Biochemist: The target is bacterial 3-demethylubiquinone-9 3-methyltransferase: MLTVEFTVLGISCLGLNGGPAFQPSEAFSFQVATEDQAETDRYWNAIVGNGGQESACGWCKDRWGVSWQITPIALTRAYTSPDRAAASRAFQAMMTMKKIDVAAIEAAVRGVG

The starting minibinder is: MKITIEVEPEKIDGIDYYFISVTLEDDKGKKLTGLLYIEKRKVKSRKALERIVEDVVELVEEFFKWLKN

Folding the sequences together gives this model.
């Protein structure tokens, strides 16, 4: 029986959250891909607004302590862009966020940096 | 309802893991994925692995319903 007492790590944010120095021996998380800001907000609010806790880089925890990453497609596109400078700017922008701000990701990709 | 199950061996920092991924997708295209890393040494048999996968499926199903209301 799996339990919700697993410590869940945000793989992309491990160093930011002060998680284990190594990959967890048993770690469970949910991943949700979203289409836009409205869907992102809806899932985020359903989790955080019902006894959850927000965290960095699109990660949050629900009221049972299970970690979720709410990942808008705009962020996924930025990560996988062949333009690695744009990908780096999007990553830097994400590092400053809790819930992902799609407009900020898209602006970072287009680049004043 | 579509279910996709992946179980892959992975080695991270010299430690062997099973990486288990279960994705549910409904007829509207909504998806929820559950990801589990578990040390291979903690899984004592093929039957134990199968039970773990089944538990992950059940957990993802329950949370998919909760997320969707």
């Amino acid at each position: 029986m799996l339990t919700v007492e697993f410590t869940v790590l945000g793989i992309s944010c491990l160093g930011l959250n002060g998680g284990p120095a190594f990959q967890p021996s048993e770690a469970f998380s949910f991943q949700v891909a979203t289409e836009d800001q409205a869907e992102t907000d809806r899932y985020w609010n359903a989790i955080v607004g019902n006894g959850g806790q927000e965290s960095a880089c699109g990660w949050c925890k629900d009221r049972w302590g299970v970690s979720w990453q709410i990942t808008p497609i705009a962020l996924t596109r930025a990560y996988t862009s062949p333009d690695r400078a744009a990908a780096s700017r999007a990553f830097q922008a994400m590092m400053t966020m809790k819930k992902i701000d799609v407009a900020a990701i898209e602006a970072a990709v287009r680049g004043v940096g | 309802m579509k279910i996709t199950i992946e179980v892959e061996p992975e080695k991270i920092d010299g430690i062997d893991y099973y990486f288990i991924s279960v994705t549910l997708e409904d007829d509207k295209g909504k998806k929820l994925t559950g990801l589990l890393y578990i040390e291979k040494r903690k899984v004592k048999s093929r039957k134990a692995l199968e039970r773990i996968v089944e538990d992950v499926v059940e957990l993802v199903e329950e949370f998919f319903k909760w997320l969707k209301n």

All structures and outcomes here are computed predictions, unverified by measurement.

Is the binder's Leu35Gly variant worth pursuing for binding?

Structural biologist: No, it is predicted to bind worse. Leu35, on the binder's third strand, makes a backbone hydrogen bond with target Ser29 and rests against target Gln31. With glycine, no reliable binding pose emerges. Removing the side chain probably costs packing and loosens the strand.

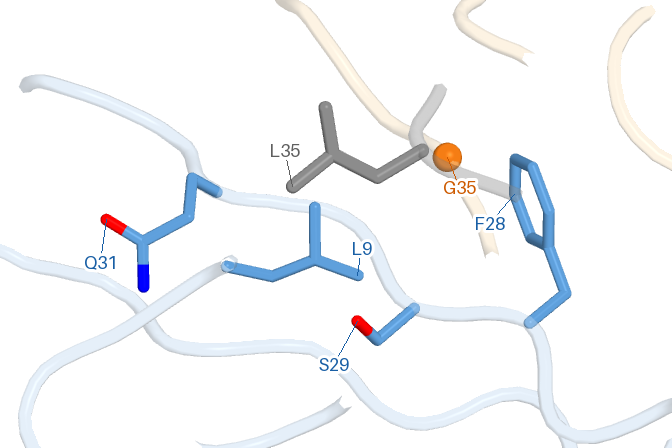
Leu35Gly, with the old side chain gray, the new residue orange, and target Leu9, Phe28, Ser29 and Gln31 blue. These views use one predicted model apiece and draw its polar contacts as dashes; only those that persist from model to model count as bonds in the text.

Biochemist: Is the Gly34His candidate a better binder than the best design so far?

Structural biologist: No, it is predicted to be far poorer. Gly34, on the same strand, only grazes target Phe28, Ser29 and Phe30. The histidine version cannot be placed with confidence, suggesting that its ring is too bulky here.

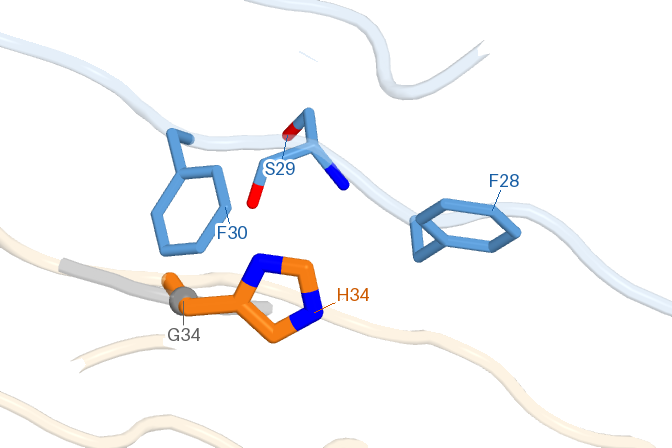
Gly34His beside target Phe28, Ser29 and Phe30.

Biochemist: Should I expect Tyr17Asn to leave binding intact, or change it?

Structural biologist: Expect it to stay about intact. Tyr17, on the binder's second strand, just brushes target Ser25, and asparagine makes no lasting contact. The pose shifts and binder Leu59 meets target Phe30, without a clear benefit, so tyrosine stays.

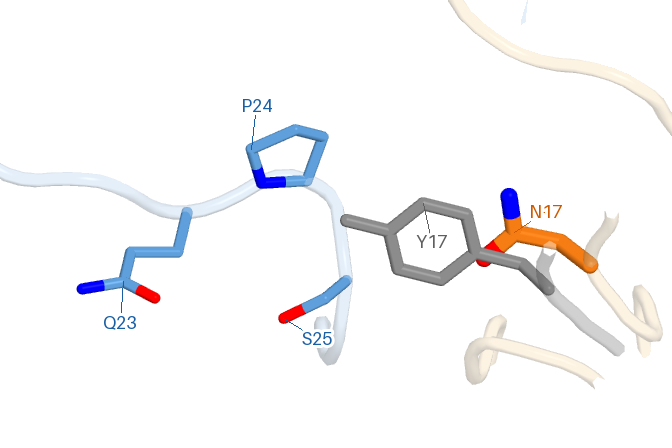
Tyr17Asn with target Gln23, Pro24 and Ser25.

Biochemist: What is the expected binding outcome of Ile52Val?

Structural biologist: Likely comparable to the best design so far. Neither side chain at this binder helix position holds on to the target. Binder Leu59 again picks up target Phe30, but the substitution is not kept.

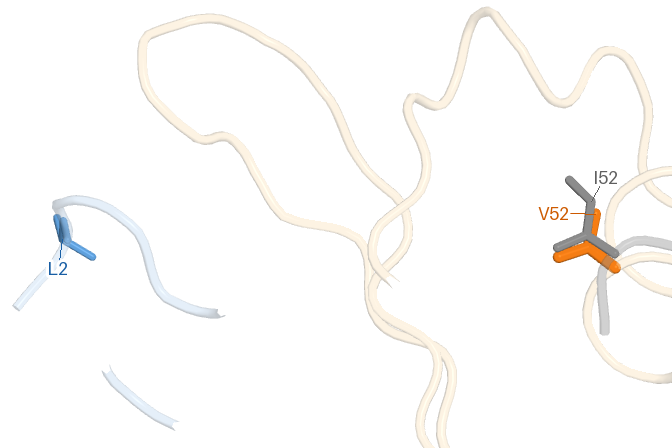
Ile52Val with target Leu2.

Biochemist: Is Leu32His worth pursuing?

Structural biologist: No, predicted binding is far worse. Leu32, on the binder's third strand, nestles against target Phe30 and Trp68. Histidine leaves the complex without a dependable pose, probably because a polar ring suits this greasy patch poorly.

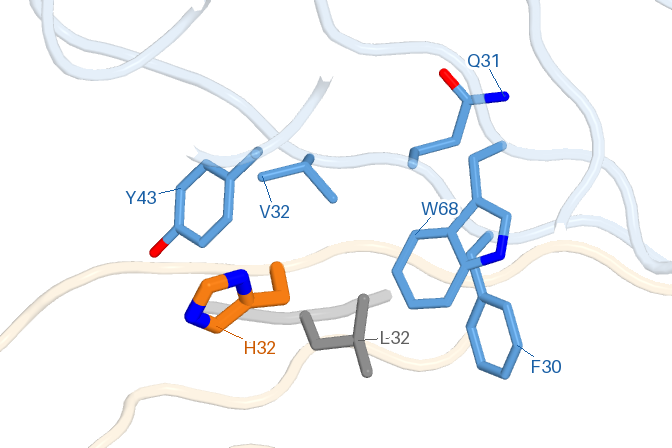
Leu32His laid onto the earlier design's pose, with target Phe30, Val32, Tyr43 and Trp68.

Biochemist: Does Thr33Tyr make a better binder?

Structural biologist: No, a far poorer one in the prediction. Binder Thr33 pairs its strand backbone with target Gln31, and the tyrosine candidate has no convincing pose. Tyrosine has the same backbone groups, so that contact alone doesn't explain the loss, though its bulk may interfere.

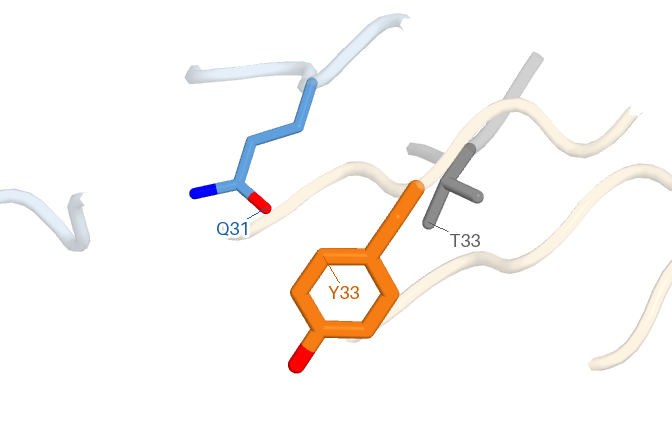
Thr33Tyr beside target Gln31.

Biochemist: Would Phe63Arg leave binding intact, or change it?

Structural biologist: Change it, for the better, as modelled. Phe63, on the binder's helix, lies against target Phe30, Trp64 and Trp68. Arginine keeps those contacts and adds a salt bridge to target Asp62, so its hydrocarbon stem and charged tip both seem useful. The pose shifts, bringing binder Phe19 onto target Val4 and binder Leu35 onto target Thr7. This becomes the best design so far.

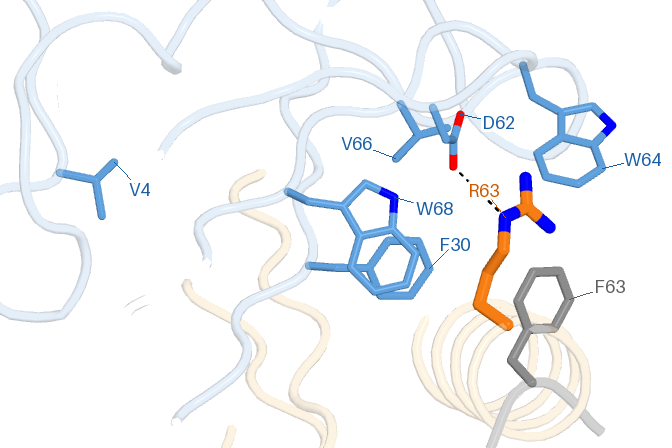
Phe63Arg with target Phe30, Asp62, Trp64 and Trp68.

Biochemist: How is Ile12Ser expected to compare with that design?

Structural biologist: Likely comparable. Neither residue at this site on the binder's first strand engages the target steadily. Binder Phe19 loses its contact with target Val4, apparently at little cost. Isoleucine stays.

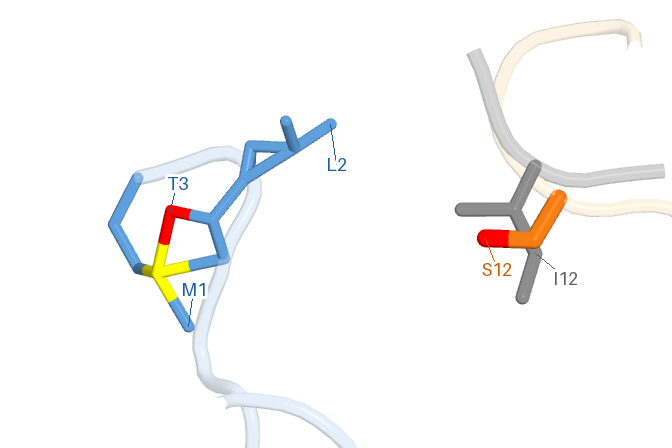
Ile12Ser with target Met1, Leu2 and Thr3.

Biochemist: Is Gly34Ala worth pursuing for binding?

Structural biologist: Yes, it is predicted to bind better, and it is carried forward. Where glycine hardly reaches, alanine presses on target Phe28 and Phe30, plausibly filling a gap too small for histidine. Binder Lys30 also gains a salt bridge with target Glu35, while binder Val56 and Leu67 meet target Phe28 and Ile47, respectively. Binder Leu35 gives up packing against target Thr7, as does binder Val60 against target Phe30.

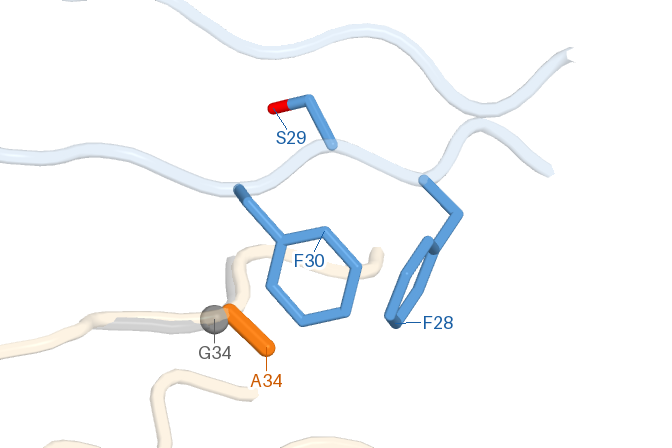
Gly34Ala beside target Phe28, Ser29 and Phe30.

Biochemist: Is the Ala34Ile version better than the best design so far?

Structural biologist: No, it is computed to be a far poorer binder. Alanine's fit against target Phe28 and Phe30 gives way to an uncertain pose. As both isoleucine and histidine fare badly, the limit here seems to be size.

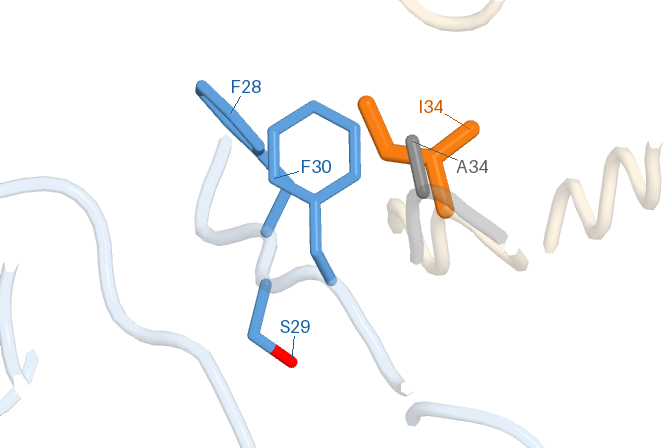
Ala34Ile beside target Phe28, Ser29 and Phe30.

Biochemist: Should I expect Lys30His to change binding?

Structural biologist: Yes, expect a change for the worse. Lys30, on the binder's third strand, forms salt bridges with target Glu35 and Glu39. Histidine merely skims target Glu39 and Tyr43, presumably being too short and mostly uncharged. Binder Tyr17 also loses a hydrogen bond to the backbone of target Pro24.

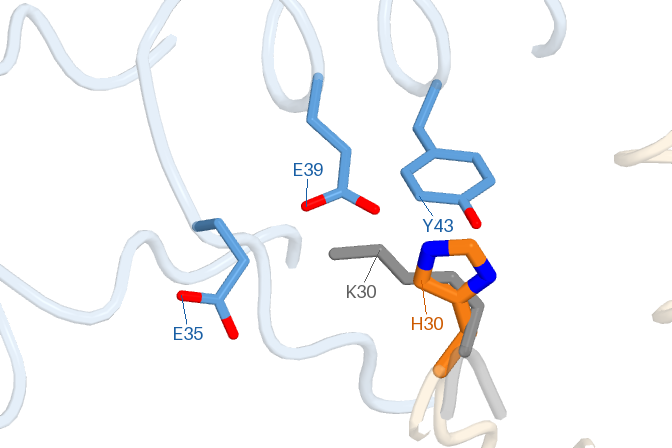
Lys30His with target Glu35, Glu39 and Tyr43.

Biochemist: What is the expected outcome of Val60Ser?

Structural biologist: Likely improved, making it the best design so far. The contacts don't explain why. Valine and serine on the binder's helix both only graze target Phe30, and hydrogen bonds are lost from binder Tyr17 to target Pro24 and from binder Glu39 to target Ser25.

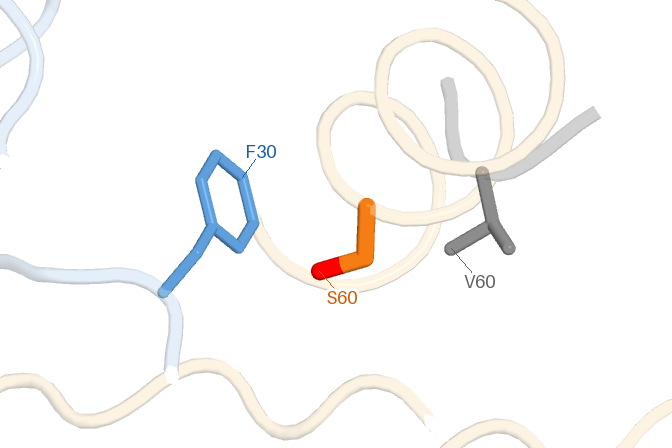
Val60Ser beside target Phe30.

Biochemist: Is the Lys68Phe candidate worth pursuing?

Structural biologist: Not for binding, which is predicted to be about unchanged. Lys68, near the end of the binder's helix, has no stable partner, whereas phenylalanine leans on target Tyr43. Binder Lys30 trades its salt bridge with target Glu35 for a hydrogen bond to that tyrosine. Gains and losses may cancel, and lysine stays.

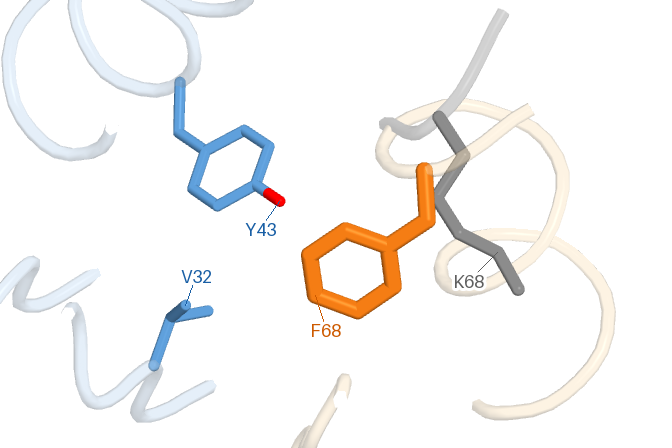
Lys68Phe with target Val32 and Tyr43.

Biochemist: Is the Arg63Met version a better binder?

Structural biologist: No, it is modelled as a poorer one. Methionine still covers target Phe30, Trp64 and Trp68, but cannot form the salt bridge with target Asp62, which also loses contact with binder Trp66. This supports the idea that arginine's charge matters.

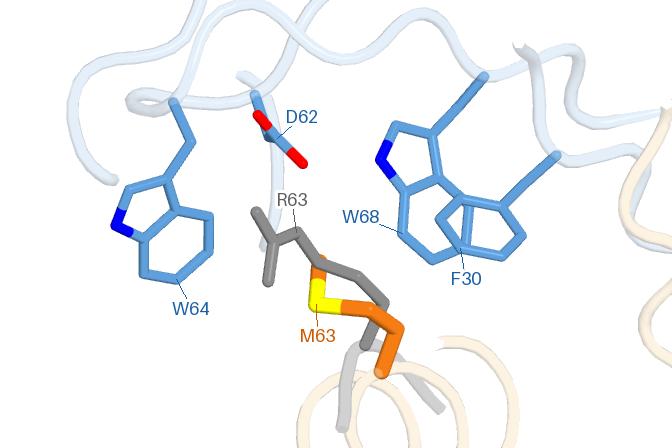
Arg63Met with target Phe30, Asp62, Trp64 and Trp68.

Biochemist: Would Arg63Leu leave binding intact, or change it?

Structural biologist: Change it, much for the worse, in the prediction. Leucine keeps target Phe30 and Trp68 but loses target Trp64 and the salt bridge. The pose moves, parting binder Ala34 from target Phe28 and binder Trp66 from target Trp68. Leucine seems to lack both arginine's charge and the reach of methionine or phenylalanine.

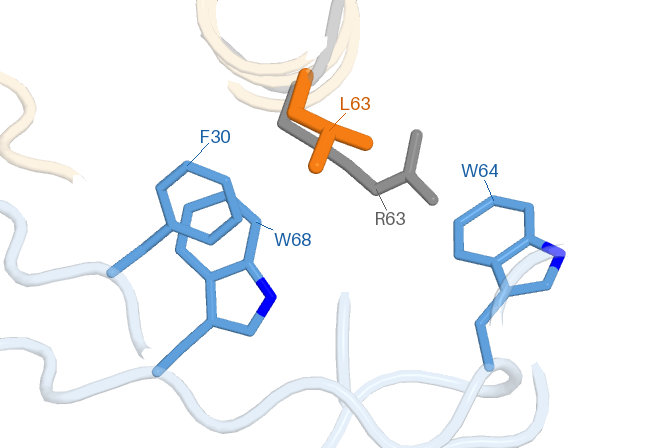
Arg63Leu, with the old binder laid onto the new pose, beside target Phe30, Trp64 and Trp68.

Biochemist: What binding outcome is expected for Ile12Arg?

Structural biologist: Likely comparable, so it is not kept. Like isoleucine and serine, arginine finds no consistent target partner here, suggesting a tolerant position.

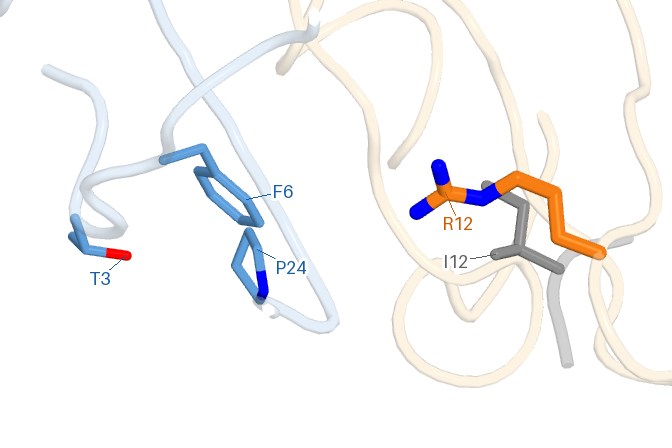
Ile12Arg with target Thr3, Phe6 and Pro24.

Biochemist: Is Val56Ile worth pursuing?

Structural biologist: Not for binding, which is computed to be about the same. Both side chains reach from the binder's helix to target Phe28, and the extra carbon appears to add little. Valine stays.

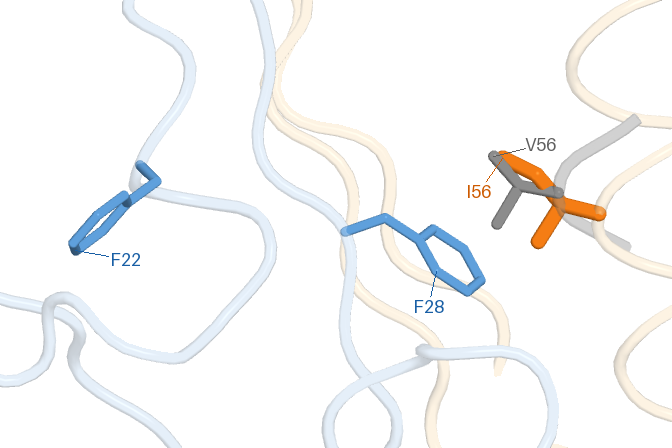
Val56Ile with target Phe22 and Phe28.

Biochemist: Which candidate is best overall?

Structural biologist: Gly34Ala+Val60Ser+Phe63Arg, predicted to bind far better than the start, with a confidently modelled interface. Its sequence is: MKITIEVEPEKIDGIDYYFISVTLEDDKGKKLTALLYIEKRKVKSRKALERIVEDVVELSEERFKWLKN

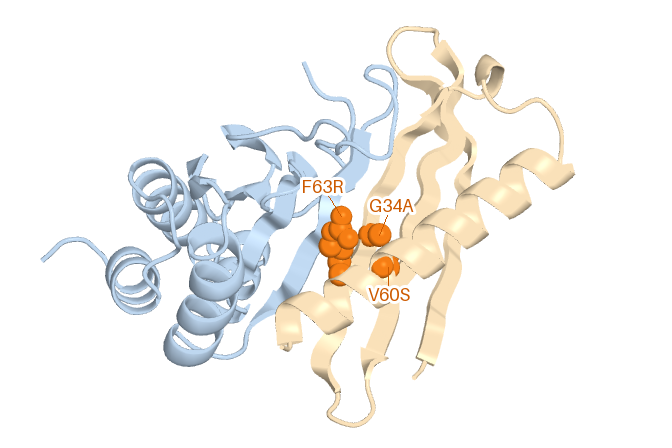
The final complex, with the target pale blue, the binder pale orange and the Gly34Ala+Val60Ser+Phe63Arg side chains as orange spheres.

Biochemist: What does this target want from a binder?

Structural biologist: The predictions favor a strand that pairs with the target's backbone, joining binder Thr33, Leu35 and Tyr37 to target Gln31, Ser29 and Ala27. They also favor hydrophobic cover for the patch around target Phe28, Phe30 and Trp68, supplied by Leu32, a small Ala34 and Leu36 on the binder's strand and Val56, Leu59, Trp66 and Leu67 on its helix.

Long, positive side chains suit the neighboring acids: binder Lys30 reaches target Glu35 and Glu39, and binder Arg63 lies across the aromatic patch to target Asp62. Serine is preferred to valine at binder position 60, for unclear reasons.

In the binder, the predictions argue against bulk at 34, histidine at 30 or 32, tyrosine at 33, glycine at 35, and hydrophobic replacements for Arg63, especially leucine.